# Substitutions in an antibody Fv against gacX

The target is gacX, a Rho GTPase-activating protein from Dictyostelium discoideum. The sequence used here may represent a single domain.

Target sequence: STVEEVNIPLFLHNGFKYIIQHGLGIEGIFRIAGTKDKVKQLQMQLDKGENIDYDASKVDPVDLADLMKIYFRELPDCLLQSDQYDHFISLLTLDRLGQIQKLRELVSSLRPENREMLKQLIWFLGRIAVNSTTNKMSEENLGLVWGPNLLWKGGKAVSTTDMMELMAGAGKIKLIVTLLIEEQEHVF

Starting Fv: VH: QVQLVQSGAEVKKPGASVKVSCKASGYTFTSYYMHWVRQAPGQGLEWMGWIDPSDSYDSYNEKFKGKATMTSDTSASTAYMELSSLRSDDTAVYYCARGYDDETAWFDYWGQGTTVTVSS VL: DIVMTQSPSTLSASVGDRVTITCKADENIDSYLAWYQQKPGKAPKLLISDASKLQSGVPSRFSGSGSGTEFTLTISSLQPDDFATYFCQQYASGPWTFGQGTKLEIK

Predicted structure:
Amino acid sequence: STVEEVNIPLFLHNGFKYIIQHGLGIEGIFRIAGTKDKVKQLQMQLDKGENIDYDASKVDPVDLADLMKIYFRELPDCLLQSDQYDHFISLLTLDRLGQIQKLRELVSSLRPENREMLKQLIWFLGRIAVNSTTNKMSEENLGLVWGPNLLWKGGKAVSTTDMMELMAGAGKIKLIVTLLIEEQEHVF
Amino acid sequence: QVQLVQSGAEVKKPGASVKVSCKASGYTFTSYYMHWVRQAPGQGLEWMGWIDPSDSYDSYNEKFKGKATMTSDTSASTAYMELSSLRSDDTAVYYCARGYDDETAWFDYWGQGTTVTVSS
Amino acid sequence: DIVMTQSPSTLSASVGDRVTITCKADENIDSYLAWYQQKPGKAPKLLISDASKLQSGVPSRFSGSGSGTEFTLTISSLQPDDFATYFCQQYASGPWTFGQGTKLEIK
Repeated sequence: STVEEVNIPLFLHNGFKYIIQHGLGIEGIFRIAGTKDKVKQLQMQLDKGENIDYDASKVDPVDLADLMKIYFRELPDCLLQSDQYDHFISLLTLDRLGQIQKLRELVSSLRPENREMLKQLIWFLGRIAVNSTTNKMSEENLGLVWGPNLLWKGGKAVSTTDMMELMAGAGKIKLIVTLLIEEQEHVF
Repeated sequence: QVQLVQSGAEVKKPGASVKVSCKASGYTFTSYYMHWVRQAPGQGLEWMGWIDPSDSYDSYNEKFKGKATMTSDTSASTAYMELSSLRSDDTAVYYCARGYDDETAWFDYWGQGTTVTVSS
Repeated sequence: DIVMTQSPSTLSASVGDRVTITCKADENIDSYLAWYQQKPGKAPKLLISDASKLQSGVPSRFSGSGSGTEFTLTISSLQPDDFATYFCQQYASGPWTFGQGTKLEIK
């Protein structure tokens, strides 16, 4: 039978491949800032629908890492779906086994395109984390930097209480993304 | 009111080490990065690196890798920088400075500075 | 590393004067530039972020402008408290780098 086709944007698919080839040994990848002007230039190319040849352009993997985070942050709704925010946060009240089971349920209920993109991203982040002795990016470090790019509460924060809730939730979102990376073989 | 109070001046011989402290108050210590910046006598400012106190993740200007080690103690709201294998050209004033994160790396509050003098 | 070059190195002026200090980057840094004031024996004080955004508590006589590679700090009517050394700093590309400083002296 036919092999399942790639369901994620080409720039991400090729970007994951490029970082696996050139970026696994870069200390602080995804955590240290790229060169802002170069990241903007890459984003402009992406916005115009251009296919970016990372090897030909000798793209700095740190700049590409920033581009990837920006892409997720700018989605119309976050990848984990903002209407599921309270459900994701609430799983942290369970023990580890319950957390894994609830996480599996939440992931399976995502829109199919979101679930597929999440699966490939988390697999990719796992590849980064395996090399953490070199790149200093453990599952927890990746959870910290990716959390705000993958899950936020619906609606814009328009009050002091909303802003305080967002700040308090950042540590919880970190733990959720960390769990996704650590337990991906049980969640996907 | 945000305040960063650094440890006092140090006089050291070449080959020694020194650990400078920076005690923070007036804000949530783990919500901001702590940066270190040096200023040699009569000279400009040189960024050395940062530490994120929330998880103790440290990152360095390549020039100072192996020379500086940045740590923090969240229970004391204090950041530290240790300089090893001191040489006379390490003589400088060392500042801690608060920055929000790695994208907004302007420094809105600074410690008073710690003078480290290395002489034989 | 992005090299930041300030001019002039020293500037003499009188109270009430309009003063302009220039900062040039050797690469495009867009608007990712901050200005600091430093008095002798004291830590730097942040005046301006993002090339032109005045920090809270900084007098309105200070203003910043520019983008790309050339930036200016302007003091519209110099006060006695303004005699200090001024530094620009880029945060567009790591490592973060400072200009060499401009010493503003009373004449």

The site includes a target loop running from Glu27 to Thr35, followed by Lys36, Asp37 and Lys40 in a helix. Beside them lie Asp66 and Lys69, and a patch formed by Asn135, Lys136, Met137, Asn141 and Leu144.

Binder residues carry a VH or VL label, and unlabelled residues belong to the target. Numbering runs sequentially along each chain instead of following an antibody scheme. All structures, and all effects on binding, are computed rather than measured. Each trial is built on and compared with the best design so far, called the template.

## Trial 1: VL Tyr32His

VL Tyr32, in CDR-L1, rests against target Lys36. For the VL Tyr32His variant, the predicted strength of binding shrinks sharply. The Fv can no longer be placed reliably, so no new contacts can be assigned. The smaller, more polar imidazole is probably a poorer surface for the lysine's aliphatic stem.

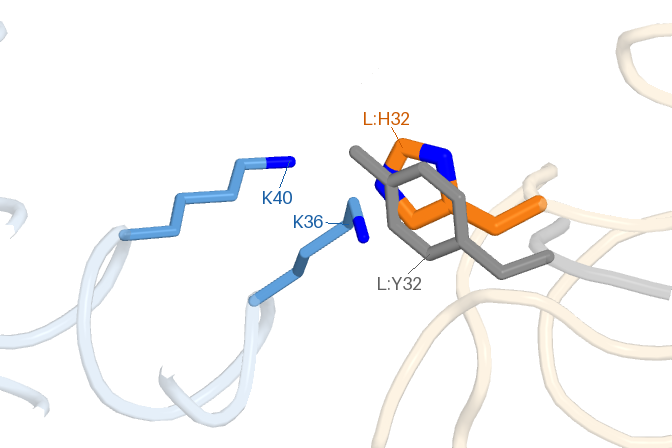
VL Tyr32His with target Lys36 and Lys40, showing the old side chain in gray, the new one in orange and target residues in blue. Dashes in these pictures mark polar contacts in a single prediction; the text counts only contacts that most of the models share.

## Trial 2: VH Asp55Asn

VH Asp55, in CDR-H2, forms a salt bridge with target Arg31, as does VH Asp52. Due to VH Asp55Asn, the modelled interaction is badly undermined. The binding geometry becomes uncertain. Asparagine keeps the size of aspartate but is neutral, which suggests that the charge is what matters.

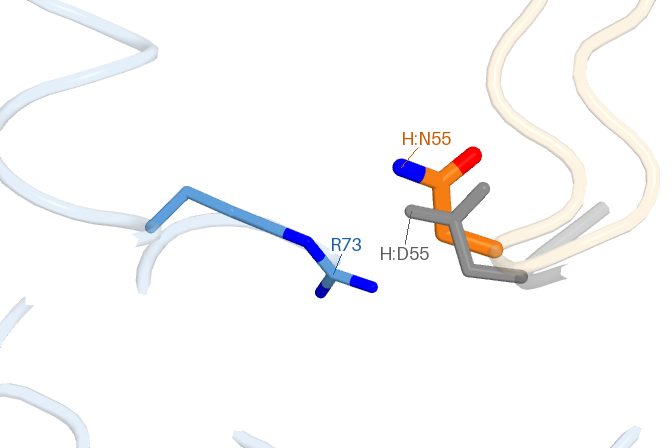
VH Asp55Asn with target Arg73, the old binder superposed on the new pose.

## Trial 3: VL Gly94Trp

VL Gly94, in CDR-L3, makes no consistent contact with the target. With tryptophan in its place, binding is expected to fall far below that of the template. No dependable model of the complex emerges. The indole may be too bulky for the space, though no contacts are available to confirm this.

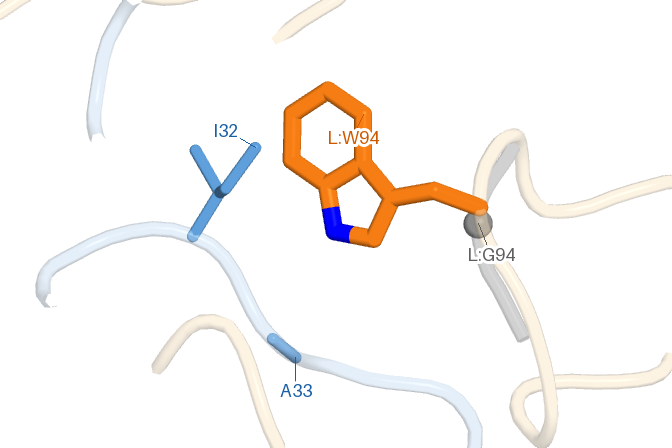
VL Gly94Trp with target Ile32 and Ala33.

## Trial 4: VH Tyr33Gln

VH Tyr33, in CDR-H1, only grazes target Arg31. With VH Tyr33Gln, the Fv is predicted to grip the target about the same, and the template keeps its tyrosine.

The glutamine finds no lasting partner. VH Trp50 loses its packing on Arg31, and VH Tyr57 loses Met137 and Asn141. Meanwhile VH Asp55 meets Leu144, and VH Asp102 gains a backbone hydrogen bond to Lys36 while approaching the like-charged Asp66. These gains and losses plausibly cancel.

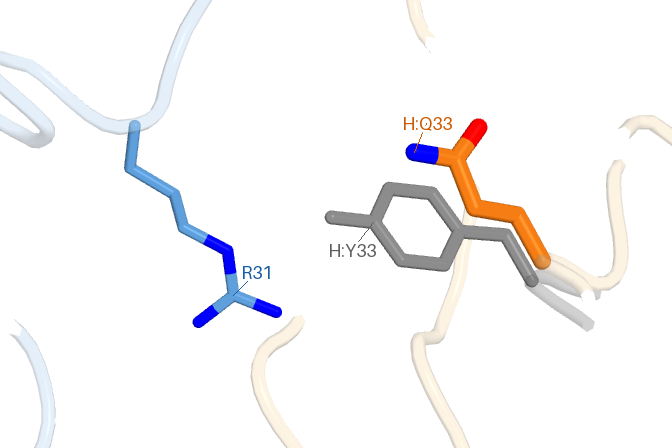
VH Tyr33Gln with target Arg31.

## Trial 5: VL Gly94Tyr

VL Gly94, which has no regular target partner, now becomes tyrosine. For this variant, the predicted strength of binding grows, and it becomes the template. The new ring lies against target Ile32, probably burying hydrophobic surface that glycine cannot reach. The contrast with tryptophan suggests room for a single ring but not a fused pair.

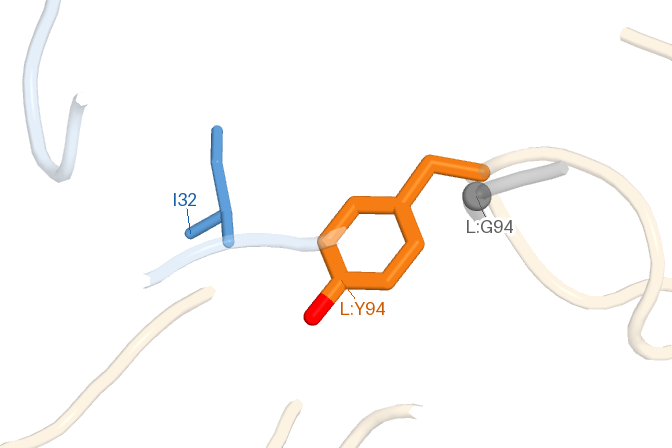
VL Gly94Tyr with target Ile32.

## Trial 6: VL Asp30Phe + VL Ala92Val

VL Asp30, in CDR-L1, pairs with target Lys40 while sitting near the like-charged Asp37. VL Ala92, in CDR-L3, shares a backbone-to-backbone hydrogen bond with Lys36. Due to these two substitutions, the computed interaction is severely undermined.

The Fv has no well-defined position on the target. Phenylalanine cannot keep the salt bridge, and a branched valine could disturb the backbone bond, but their effects cannot be separated.

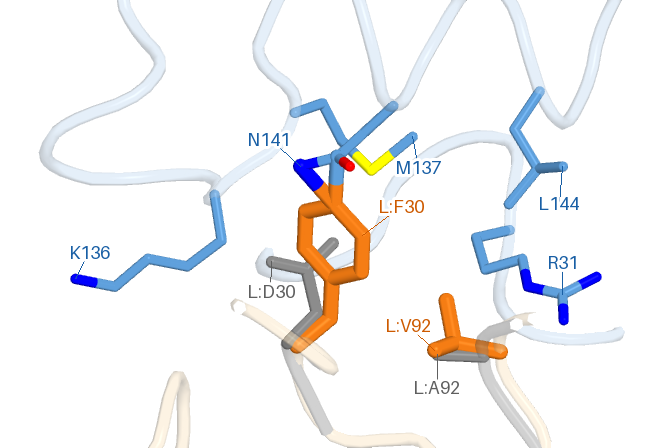
VL Asp30Phe + VL Ala92Val with target Arg31, Lys136, Met137, Asn141 and Leu144, the old binder superposed on the new pose.

## Trial 7: VH Asp55Leu + VH Ser59His

In CDR-H2, VH Asp55 bridges to target Arg31 and VH Ser59 brushes Ile32. Once leucine and histidine replace them, binding is expected to decrease greatly relative to the template. The modelled complex is too uncertain to interpret. Losing the carboxylate could be enough, as VH Asp55Asn suggests, while the histidine's share is unknown.

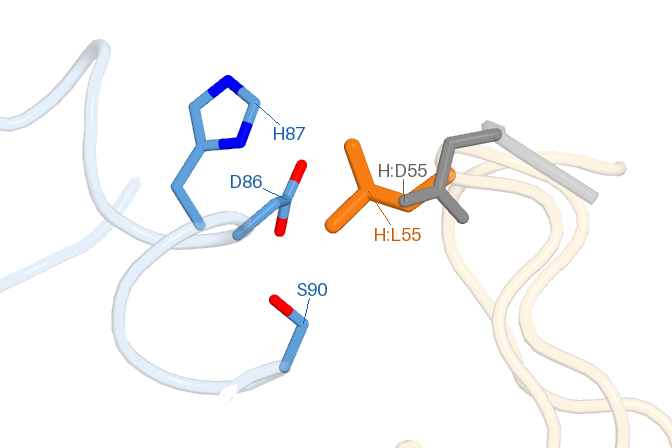
VH Asp55Leu with target Asp86, His87 and Ser90, the old binder superposed on the new pose.

## Trial 8: VH Ser59Tyr + VH Thr104Asp

VH Ser59 makes only glancing contact with target Ile32, and VH Thr104, in CDR-H3, has no persistent contact. With VH Ser59Tyr + VH Thr104Asp, the Fv is predicted to grip the target much better, and both substitutions enter the template.

The tyrosine packs against Glu27 and Ile32, and VH Asp102 gains a backbone hydrogen bond to Lys36. VH Asp104 still has no regular partner. The added ring offers the most visible explanation, but the aspartate might shape CDR-H3 or complement this lysine-rich site at a distance, so neither can take sole credit.

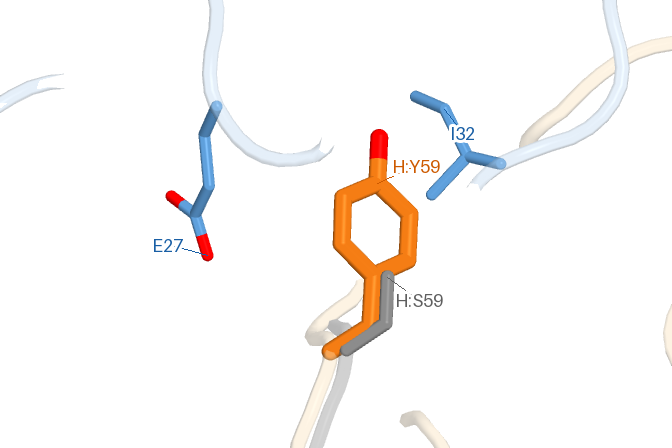
VH Ser59Tyr with target Glu27 and Ile32.

## Trial 9: VL Ala92His + VL Tyr94Ile

VL Ala92 holds its backbone bond to target Lys36, and VL Tyr94 now covers both Ile32 and Ala33. For the variant with histidine and isoleucine here, the computed strength of binding shrinks markedly.

The histidine lies against Asp37 and hydrogen bonds to it, but the Lys36 backbone bond is gone. The isoleucine scarcely reaches Ile32 and Ala33. In addition, VH Tyr59 leaves Glu27, and VH Asp102 loses its packing and hydrogen bond with Ala33. The new Asp37 contact apparently cannot pay for a looser fit along the target loop.

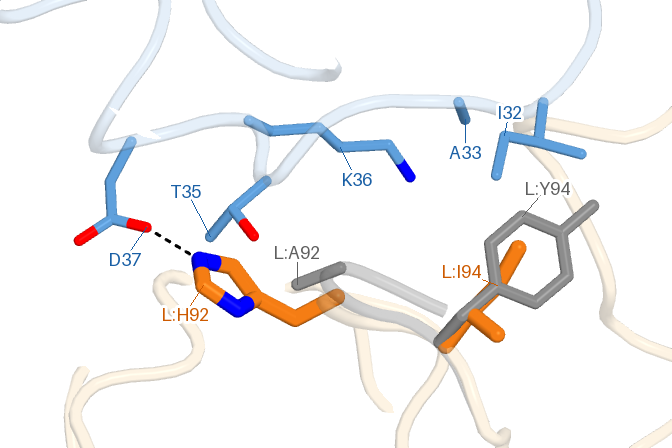
VL Ala92His + VL Tyr94Ile with target Ile32, Ala33, Thr35, Lys36 and Asp37.

## Trial 10: VH Asp55Tyr

Here tyrosine replaces VH Asp55, the salt-bridge partner of target Arg31. Due to this substitution, the predicted interaction is heavily undermined. No trustworthy docking arrangement remains. An amide, an aliphatic chain (in a pair) and an aromatic ring have now fared alike, pointing to a need for negative charge.

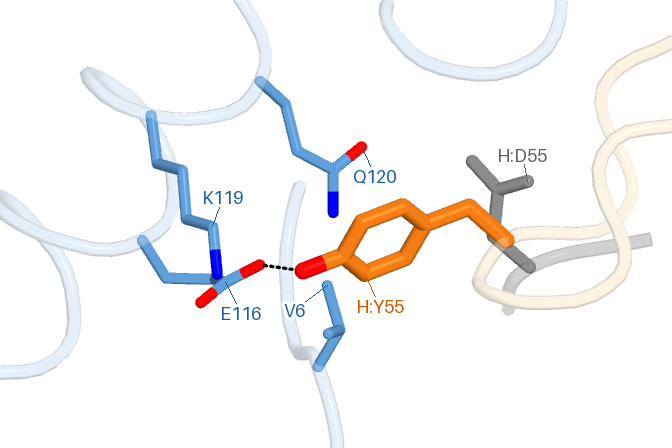
VH Asp55Tyr with target Val6, Glu116, Lys119 and Gln120, the old binder superposed on the new pose.

## Trial 11: VH Asp58Trp + VH Asp104Thr

VH Asp58, in CDR-H2, holds target Lys136 through a salt bridge and a backbone hydrogen bond. VH Asp104 has no stable contact. Once they become tryptophan and threonine, binding is expected to drop far below the template's.

The new contacts cannot be read with confidence. Earlier templates dock with VH Thr104, so the missing salt bridge is the likelier cause, although the reversion may contribute.

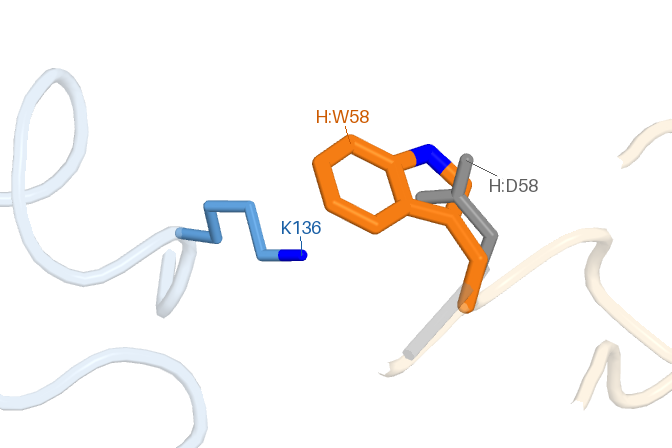
VH Asp58Trp with target Lys136.

## Trial 12: VH Tyr57His + VH Asp104Thr

VH Tyr57, in CDR-H2, nestles among target Arg31, Lys136, Met137 and Asn141 and hydrogen bonds to the Lys136 backbone. VH Asp104 has no steady partner. With histidine and threonine in their places, the Fv is predicted to grip the target far worse.

Its orientation is left unresolved. Histidine is probably too short to span the tyrosine's patch, but the accompanying reversion again prevents a clean assignment.

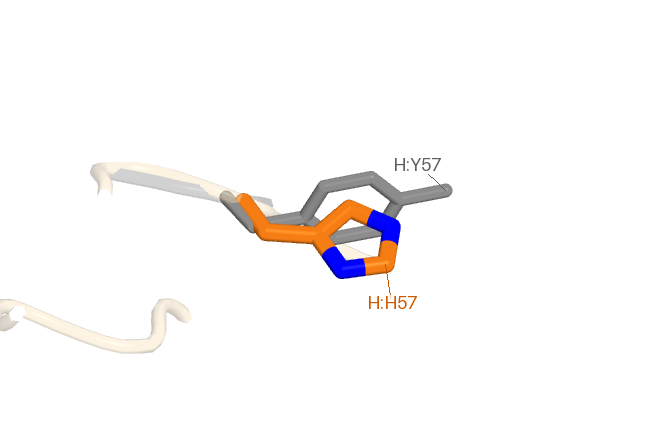
VH Tyr57His, the old binder superposed on the new pose, with no target residue near enough to draw.

## Trial 13: VH Asp102Met

VH Asp102, in CDR-H3, sits against target Ala33 and hydrogen bonds to its backbone, while also making a backbone hydrogen bond with Lys36. For the VH Asp102Met variant, the modelled strength of binding shrinks.

Methionine packs against Arg31 and Ile32 but keeps neither bond, and VL Asn28 loses its packing on Asp37. Nonpolar contact seems a poor exchange for hydrogen bonds that hold the loops in register.

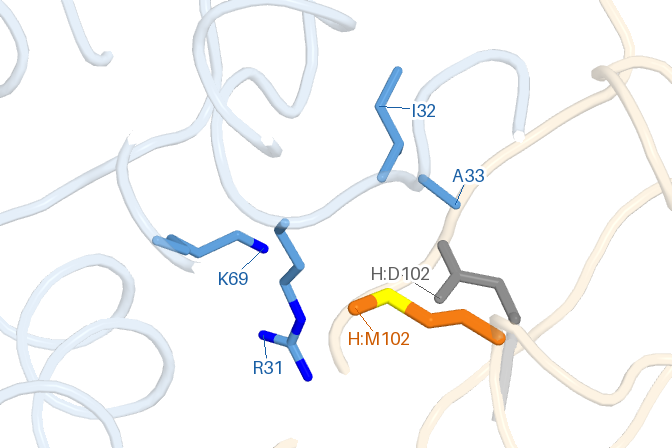
VH Asp102Met with target Arg31, Ile32, Ala33 and Lys69.

## Trial 14: VH Glu103Tyr + VL Ala92Asn

VH Glu103, in CDR-H3, makes a backbone hydrogen bond to target Lys36 and lies near the like-charged Asp66. VL Ala92 bonds to the Lys36 backbone. Due to these two substitutions, the predicted interaction is reinforced, and both are carried forward.

Both backbone bonds survive. The tyrosine packs against Ala33 and Lys36 and hydrogen bonds to Asp66. The asparagine rests on Asp37 and bonds to its side chain and backbone, and VL Asp30 now packs there too. Relief of charge repulsion and added hydrogen bonds could each help, in unknown proportions.

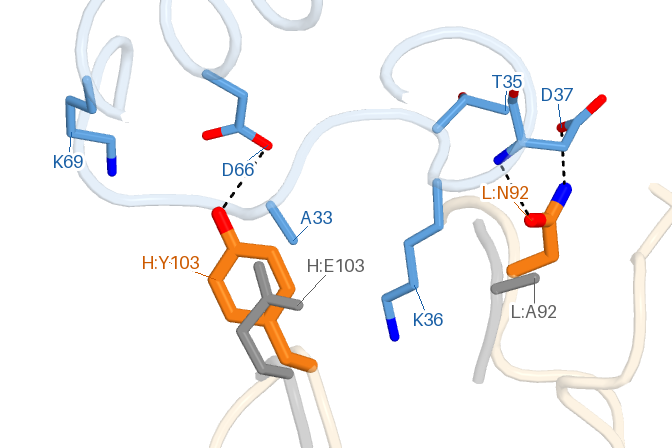
VH Glu103Tyr + VL Ala92Asn with target Ala33, Thr35, Lys36, Asp37, Asp66 and Lys69.

## The resulting design and what the predictions favor

The best design overall carries VH Ser59Tyr + VH Glu103Tyr + VH Thr104Asp + VL Ala92Asn + VL Gly94Tyr. It is predicted to bind far better than the starting Fv, with a confidently modelled interface.

Final Fv: VH: QVQLVQSGAEVKKPGASVKVSCKASGYTFTSYYMHWVRQAPGQGLEWMGWIDPSDSYDYYNEKFKGKATMTSDTSASTAYMELSSLRSDDTAVYYCARGYDDYDAWFDYWGQGTTVTVSS VL: DIVMTQSPSTLSASVGDRVTITCKADENIDSYLAWYQQKPGKAPKLLISDASKLQSGVPSRFSGSGSGTEFTLTISSLQPDDFATYFCQQYNSYPWTFGQGTKLEIK

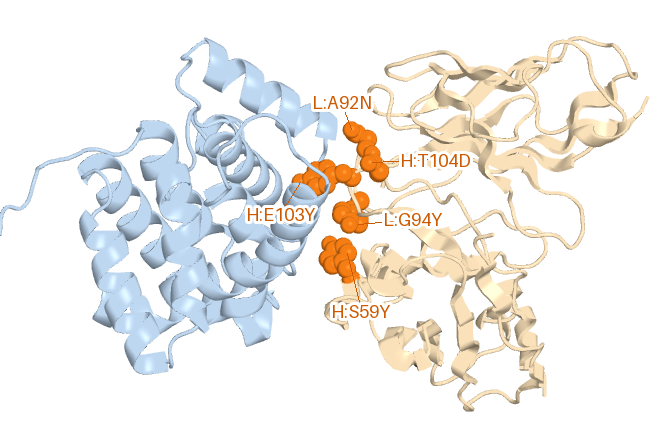
The final complex, with the target in pale blue, the binder in pale orange and side chains that differ from the start as orange spheres.

The predictions favor carboxylates facing the target's basic residues. The case is strongest for VH Asp55, which joins VH Asp52 at Arg31. Support for VH Asp58 at Lys136 and VL Asp30 at Lys40 comes only from paired substitutions.

They also favor tyrosines for packing: VL Tyr32 on Lys36 and VL Tyr94 on Ile32 and Ala33, and, with less direct evidence, VH Tyr57 at the Lys136 patch, VH Tyr59 on Glu27 and Ile32, and VH Tyr103 beside Asp66. Along Ala33 to Asp37, compact polar residues such as VH Asp102 and VL Asn92 supply hydrogen bonds while preserving the backbone links to Lys36.

The changes to avoid, on these predictions, are neutralizing the salt-bridging aspartates, shrinking the well-packed tyrosines, placing tryptophan at VL position 94, and trading bonds to the target backbone for hydrophobic bulk.